The target was a Roadblock/LAMTOR2 domain-containing protein from Actinomycetes.

Target sequence: MTIATHLDPKYISRGELALSGLKDLAPSLSFATFLTEDGFSVVSIAGAALDSNRFASMASSTQALADAVARELKLGDNEFVIVAAEQGHVVQVRVEGHPLILAALFTDKETIGKSLAAARRTARRLNVFLSAYTGPIDLPE

Starting minibinder sequence: SDLVLRALLDGENFDEKLRRFLRAMIERGISLGYVVVKMDYDELRRIVKSVVREIAREYGVKIRASITPEKDEDDDNVYIVLLDIERQ

The two are predicted to dock like this:
């Protein structure tokens, strides 16, 4: 029996670490969470009064639809999802090598390009943090 | 969990900066942190190895470190240094 990803301390602590740098990359960040593909929030930054699990559930459904569209139209794997609206936007990116999605909400004071770049970098950092360590010092030769 | 070195650094006095970062982590009871730095890999590896060994001995802890390139369209020689402190 394996522990669920969203309850696994390794994913929680490393997700928190990755999220801690996101606001520095994109200061108009309002809310962010790492979530499982089935819609459970692993860890979130509380920047607004949002229910992280409800946000994660909606992000998961959005991602599943985007994946279905990409598959139906033979576009290959979905790279990201953007929901652009009058007061802000949501960016979703996958964490390469892991069954995780970053969903981040930004105000309209952040450009979509900067938001996407920040989200992609944060997702890549989580992959790094989850993949690290084979010993006391994990330095490449 | 909130101890993040936020600046993209050019590596100036990085050994002293890393000592301060690690000491701050330990003294505040923080087990996991990272630094983003721009410098030559071989020099970075030498400094990380030396400082980690020094601080681990000073505080009687185990410190795990990894150095990974941060892929970026604009930069070469930018690295993520991940630090994990095990107290015993």
């Amino acid at each position: 029996m394996t522990i669920a990803t969203h309850l696994d301390p390794k994913y929680i602590s490393r997700g928190e670490l990755a999220l801690s740098g996101l606001k520095d990359l994109a200061p108009s960040l309002s809310f962010a969470t790492f979530l499982t593909e089935d819609g459970f929030s692993v860890v979130s930054i509380a920047g607004a009064a949002l229910d992280s699990n409800r946000f994660a559930s909606m992000a998961s459904s959005t991602q599943a639809l985007a994946d279905a569209v990409a598959r139906e139209l033979k576009l290959g794997d979905n790279e990201f999802v953007i929901v652009a609206a009058e007061q802000g936007h949501v960016v979703q990116v996958r964490v390469e090598g892991h069954p995780l999605i970053l969903a981040a909400l930004f105000t309209d004071k952040e450009t979509i390009g900067k938001s996407l770049a920040a989200a992609r970098r944060t997702a890549r950092r989580l992959n790094v943090f989850l993949s690290a360590y084979t010993g006391p010092i994990d330095l490449p030769e | 969990s909130d101890l993040v070195l936020r600046a993209l650094l050019d590596g100036e006095n990085f050994d002293e900066k890393l000592r301060r970062f690690l000491r701050a982590m330990i003294e505040r009871g923080i087990s996991l942190g990272y630094v983003v730095v721009k410098m030559d890999y071989d020099e970075l590896r030498r400094i990380v190895k030396s400082v980690v060994r020094e601080i681990a001995r000073e505080y009687g802890v185990k410190i795990r470190a990894s150095i990974t390139p941060e892929k970026d369209e604009d930069d070469d020689n930018v690295y993520i240094v991940l630090l994990d402190i095990e107290r015993q």

Every structure and outcome below came from a computer model's prediction, and none was measured in the lab.

## Position 3

The first variant had asparagine in place of Leu3, a binder loop residue with no steady target contact. The replacement was predicted to strengthen binding, and this became the working design.

Asn3 only grazed the target's Glu16, but the binder's Val4 now lay against that glutamate, and its Arg6 gained contact with target Ser20, including a backbone hydrogen bond. A polar side chain may have helped this end of the binder settle against the target helix.

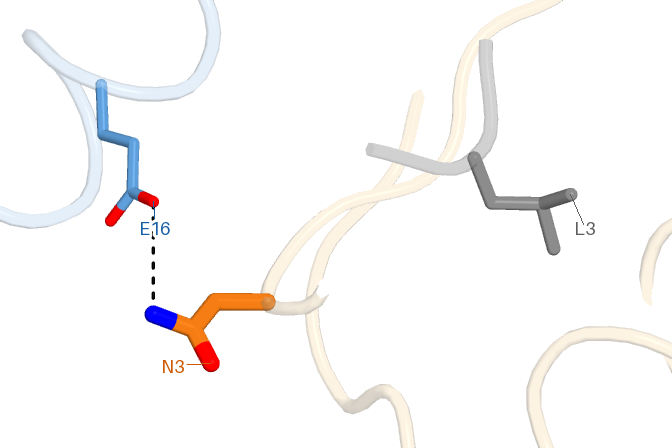
Asparagine in place of Leu3 near target Glu16, with the old binder overlaid on the new pose; close-ups show the old side chain gray, the new one orange and target residues blue. Each close-up shows one of several predicted models, with close polar atoms joined by dashes; a bond that most other predictions lack is treated as absent in the text.

## Position 45

Next came phenylalanine in place of Arg45, in the binder's second helix. The arginine had rested on the target's Pro140 and hydrogen-bonded to its backbone. The modelled interface deteriorated, and Arg45 stayed.

Phe45 found no steady partner. A rigid ring with no hydrogen-bond donor probably suited this target loop less well than a long, flexible, polar side chain.

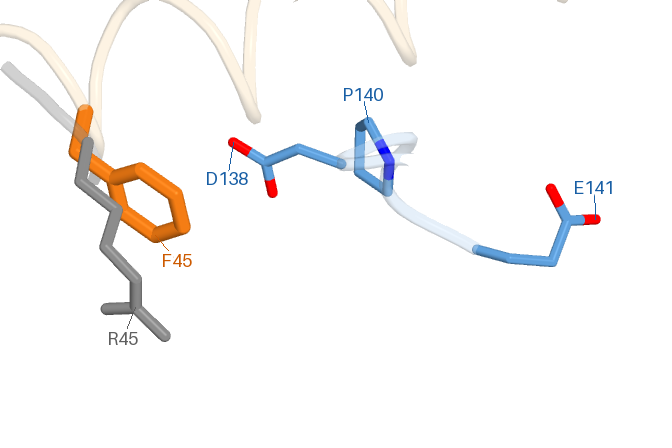
Phenylalanine in place of Arg45, with target Asp138, Pro140 and Glu141.

## Position 34

This variant carried arginine in place of Tyr34, on the binder's second strand. The tyrosine had sat against target Leu17 and Phe129 and hydrogen-bonded to Arg125. Binding was predicted to weaken sharply, so the replacement was dropped.

The model could no longer place the binder with confidence. Arginine would have brought a charge onto a hydrophobic patch, right beside the target's own positive Arg125, which likely explained the loss.

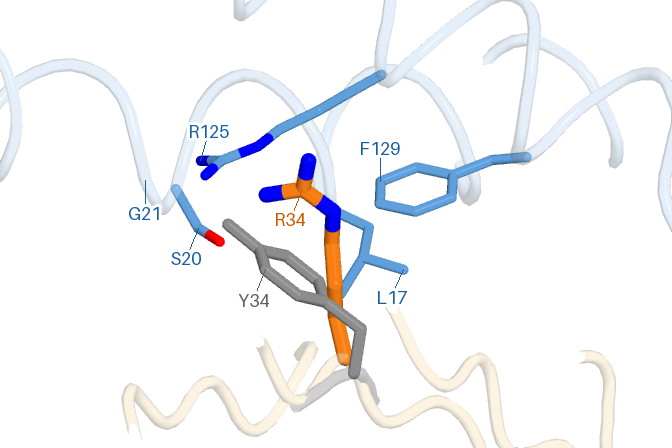
Arginine in place of Tyr34, overlaid on the earlier pose, with target Leu17, Arg125 and Phe129.

## Position 34 again

Phenylalanine in place of Tyr34 removed the hydroxyl that had bonded to target Arg125, leaving the ring that met Leu17 and Phe129. The modelled interface improved, and Phe34 joined the working design.

The new ring nestled against Leu17, Arg125 and Phe129. Elsewhere, the binder's Arg6 lost touch with target Gly21, and its Val48 with Leu139. The hydrogen bond was apparently dispensable, perhaps because a hydroxyl is costly to bury among greasy side chains.

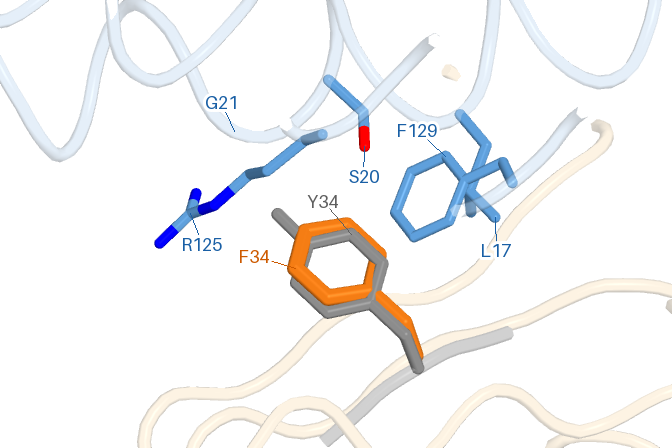
Phenylalanine in place of Tyr34, with target Leu17, Arg125 and Phe129.

## Position 45 again

Lysine was tried in place of Arg45, which had no steady target contact in the current working design. Predicted binding was essentially unchanged, and the arginine was retained.

Lys45 leaned on target Leu139. Meanwhile, the salt bridge to target Arg121 passed from the binder's Asp72 to its Glu73, with Asp72 making a backbone hydrogen bond instead. Either flexible, positive side chain seemed acceptable at position 45.

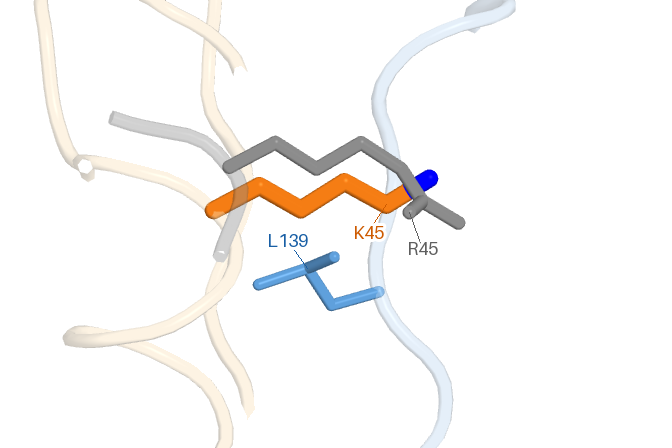
Lysine in place of Arg45, with target Leu139.

## Position 70

The next replacement was histidine in place of Glu70, a binder loop residue that lay along target Arg121 and formed a salt bridge with Arg125. The modelled interface deteriorated badly, and Glu70 was kept.

No reliable binding arrangement emerged. Histidine is mostly neutral, so it probably could not do the work of a carboxylate next to these arginines.

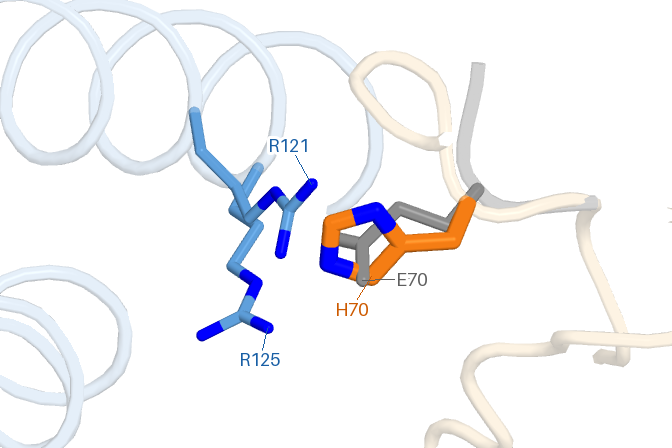
Histidine in place of Glu70, overlaid on the earlier pose, with target Arg121 and Arg125.

## Position 5

On the binder's first strand, phenylalanine went in place of Leu5, which only brushed target Leu17. This was predicted to weaken binding and was not carried forward.

Phe5 made no better contact with Leu17. The binder's Ser1 lost its hold on target Glu16, hydrogen bond included, and its Ile80 parted from Phe129. The larger ring may have nudged its neighbours out of position without adding anything itself.

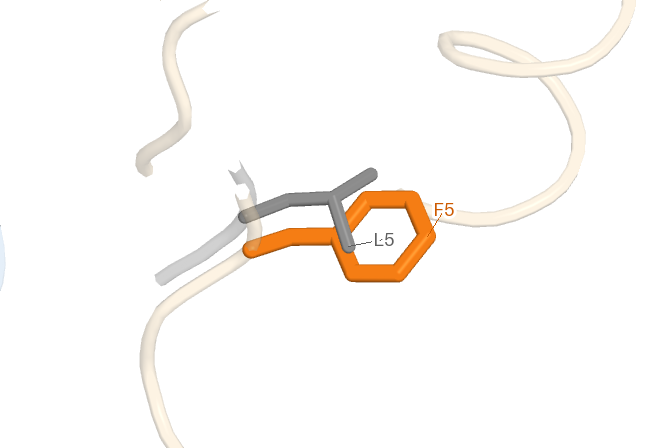
Phenylalanine in place of Leu5, with no target residue close enough to be drawn.

## Positions 65 and 82

This variant combined glutamate in place of Ala65 with glutamine in place of Leu82. On the binder's third strand, Ala65 had lightly touched target Pro136 and Ile137; on the fourth, Leu82 had rested against Phe129. A large loss of binding was predicted, and neither replacement was kept.

The binder's placement became uncertain. Both replacements put polar groups against nonpolar target residues, so either or both could have been responsible.

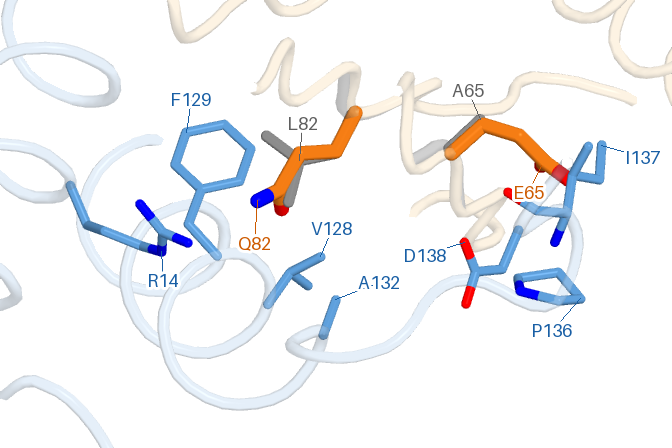
Glutamine in place of Leu82 and glutamate in place of Ala65, overlaid on the earlier pose, with target Phe129, Pro136 and Ile137.

## Positions 34 and 52

Methionine in place of Phe34 came together with leucine in place of Val52. The binder's Phe34 had contacted target Leu17, Arg125 and Phe129, while Val52, in the second helix, had no steady partner. The modelled interface deteriorated, leaving the working design as it was.

Met34 still reached Leu17 and Phe129 but not Arg125, which the binder's Ile80 now met. Leu52 gained no steady contact. Methionine may have filled the site less well than a flat ring, although an effect of Leu52 could not be excluded.

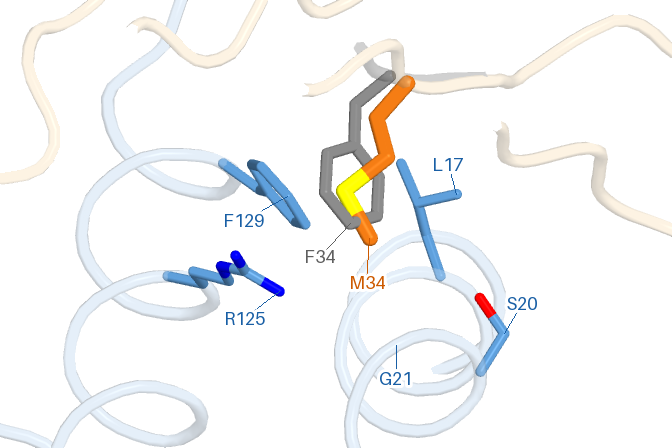
Methionine in place of Phe34, with target Leu17, Arg125 and Phe129.

## Position 49

Methionine was then put in place of Lys49, which extended from the binder's second helix to target Ile137. The prediction was for weaker binding, so Lys49 remained.

Met49 lay against target Leu139 instead. That exchange of hydrophobic partners did not explain the result, though the lysine's charge may have been useful near the target's acidic C-terminal end.

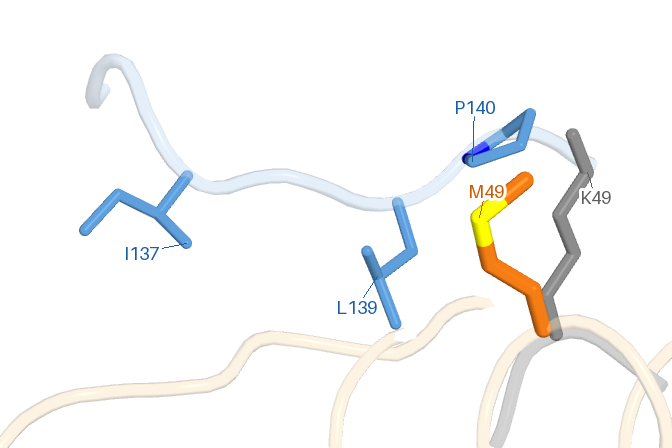
Methionine in place of Lys49, with target Ile137, Leu139 and Pro140.

## Position 66

Here the binder had isoleucine in place of Ser66, a third-strand residue in glancing contact with target Ala132. The modelled interface deteriorated severely, and the serine stayed.

The prediction gave no trustworthy pose. A bulky, branched side chain may not have fitted where this strand ran close to the target loop.

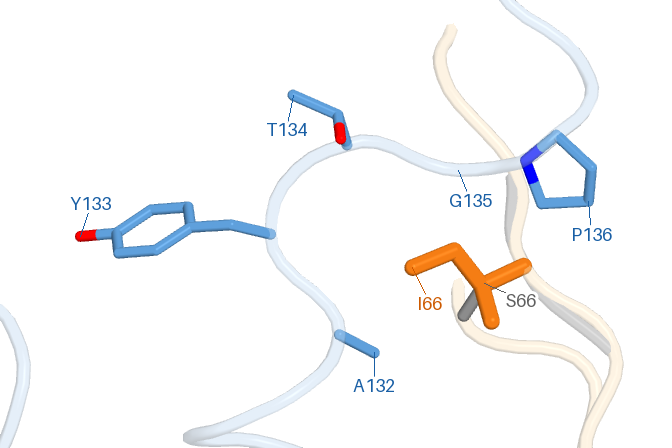
Isoleucine in place of Ser66, overlaid on the earlier pose, with target Ala132, Tyr133 and Pro136.

## Position 53

Methionine in place of Arg53 altered a residue in the binder's second helix that had no steady contact with the target. The modelled interface was about as good as before, and the replacement was not adopted.

Met53 found no lasting partner either, suggesting that this position contributed little to the interface.

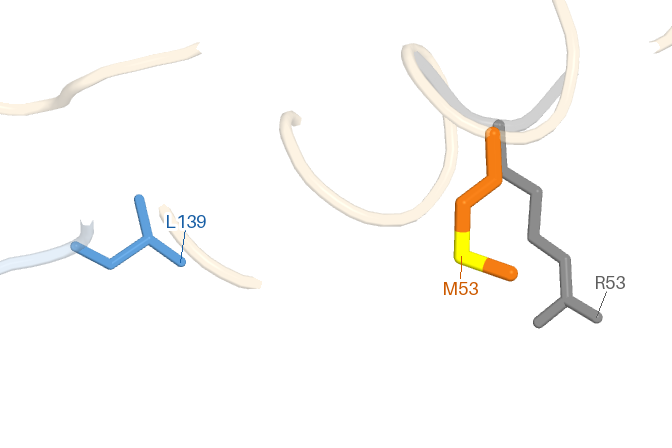
Methionine in place of Arg53, with target Leu139.

## Positions 6 and 82

Histidine in place of Arg6 was paired with phenylalanine in place of Leu82. The binder's Arg6 had lain against target Ser20, hydrogen-bonded to its backbone and formed a salt bridge with Asp24, while Leu82 had touched Phe129. Together they were predicted to strengthen binding, and both entered the working design.

His6 hydrogen-bonded to Ser20 and Asp24 and sat against Ser20 and Gly21. Phe82 spread across target Arg14, Leu17, Phe129, Ala132 and Tyr133, while the binder's Leu32 lost contact with Leu17. The ring plausibly filled a hollow that leucine had left partly empty, but neither replacement was tested alone, so the credit belonged to the pair.

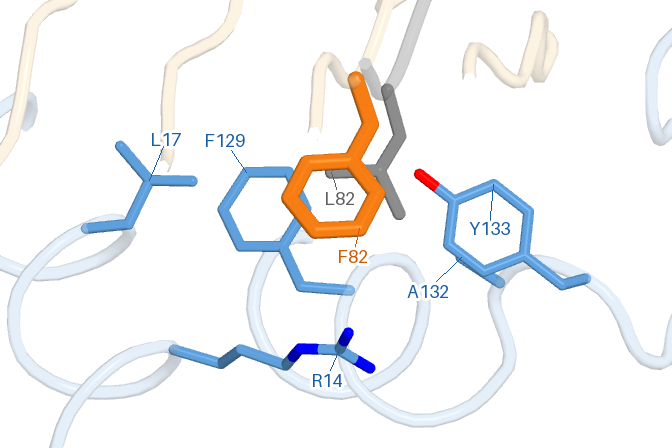
Phenylalanine in place of Leu82, with target Arg14, Leu17, Phe129, Ala132 and Tyr133.

## Position 4

The following variant had threonine in place of Val4, a binder loop residue resting on target Glu16 and Leu17. Predicted binding held roughly level, and Val4 was retained.

Thr4 kept the same partners. The two side chains are nearly alike in shape, which seemed to matter more here than polarity.

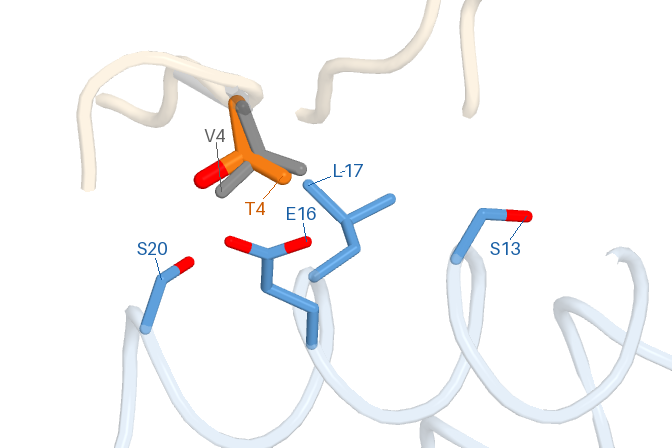
Threonine in place of Val4, with target Glu16 and Leu17.

## Positions 32 and 67

Tyrosine in place of Leu32 was combined with leucine in place of Ile67. The binder's Leu32, on the second strand, had contacted target Ser13, and Ile67, on the third, had contacted Leu139. Binding was predicted to weaken greatly, and both were discarded.

The model settled on no dependable arrangement. Tyrosine may have crowded the target helix, or leucine's different branching may have disturbed the strand; the two effects could not be separated.

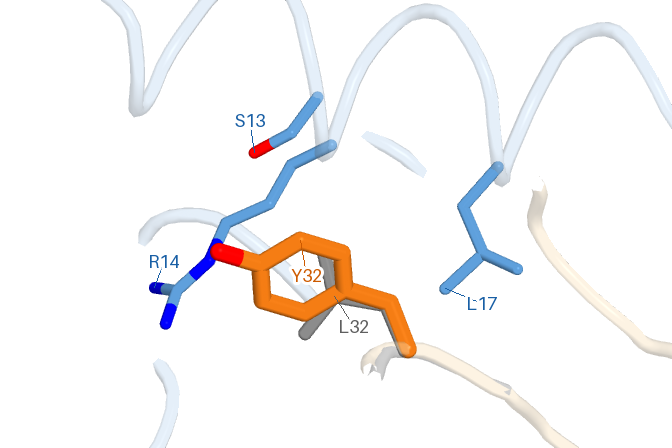
Tyrosine in place of Leu32, overlaid on the earlier pose, with target Ser13, Arg14 and Leu17.

## Positions 34 and 66

This binder carried arginine in place of Phe34 and histidine in place of Ser66. Phe34 had sat against target Leu17, Arg125 and Phe129, and Ser66 now bordered Tyr133. The modelled interface deteriorated drastically, so the working design stood.

The binder could not be positioned with any certainty. Arginine at 34 had already done this alone in an earlier design and might have sufficed again. His66 could also have caused crowding, as suspected for isoleucine.

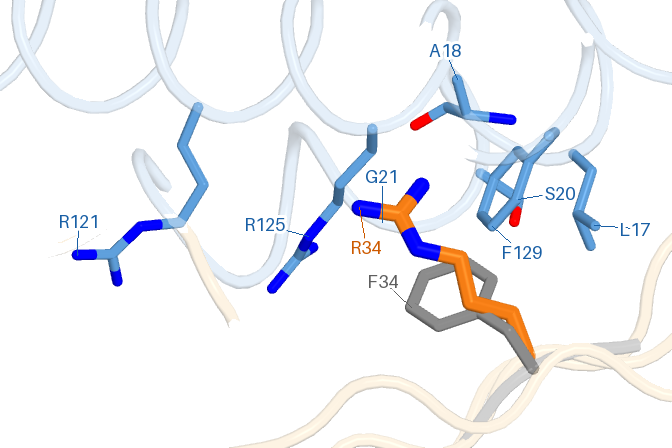
Arginine in place of Phe34, overlaid on the earlier pose, with target Leu17, Arg121, Arg125 and Phe129.

## Position 70 again

Arginine in place of Glu70 reversed the charge of the binder residue that touched target Arg121 and paired with Arg125. Much weaker binding was predicted, and the glutamate stayed.

As with histidine, no credible pose was found. Both results pointed to a need for negative charge here, and arginine probably added direct repulsion.

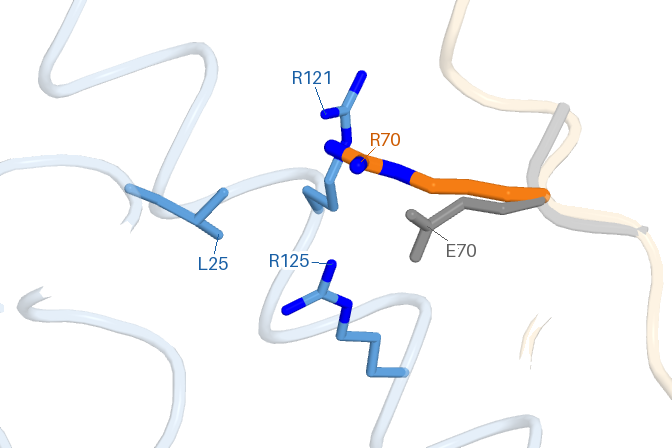
Arginine in place of Glu70, overlaid on the earlier pose, with target Arg121 and Arg125.

## Position 80

On the binder's fourth strand, lysine went in place of Ile80, which skimmed target Arg125, Val128 and Phe129. The modelled interface deteriorated steeply, and Ile80 was kept.

The binder's position was left in doubt. Light as the isoleucine's contacts were, lysine would have placed a positive charge beside both Arg125 and a hydrophobic surface, probably a poor match for either.

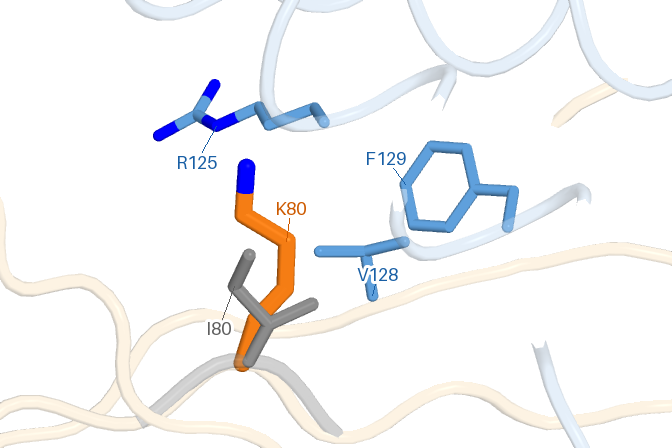
Lysine in place of Ile80, overlaid on the earlier pose, with target Arg125, Val128 and Phe129.

## What the predictions favored

The best design had asparagine in place of Leu3, histidine in place of Arg6, and phenylalanine in place of both Tyr34 and Leu82. Its modelled interface was confidently placed and greatly improved over the starting one.

Final sequence: SDNVLHALLDGENFDEKLRRFLRAMIERGISLGFVVVKMDYDELRRIVKSVVREIAREYGVKIRASITPEKDEDDDNVYIVFLDIERQ

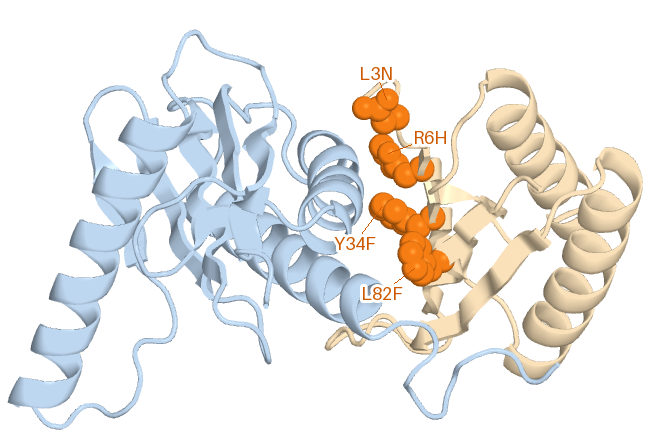
The whole final complex, with the target pale blue, the binder pale orange and side chains that differ from the start as orange spheres.

The predictions favored nonpolar rings over the target's Leu17 and Phe129: binder Phe34, and Phe82 as tested alongside His6, with a hydrophobic Ile80 nearby. Around that patch they favored polar partners. The binder's Glu70 paired with target Arg125, Asp72 with Arg121 and Asp84 with Arg14, although only Glu70 was probed. Binder Ser1 and Asn3 hydrogen-bonded to target Glu16, and His6 to Ser20 and Asp24.

Toward the target's C-terminal loop, the predictions favored a small residue at binder position 66 and long, positive side chains at 45 and 49. Threonine at 4 and methionine at 53 made little difference. The things to avoid were positive charge at 34 or 80, loss of the acid at 70, and extra bulk at 5 or 66. Polar replacements at 65 and 82, and Tyr32 with Leu67, were also disfavored, but only tested as pairs.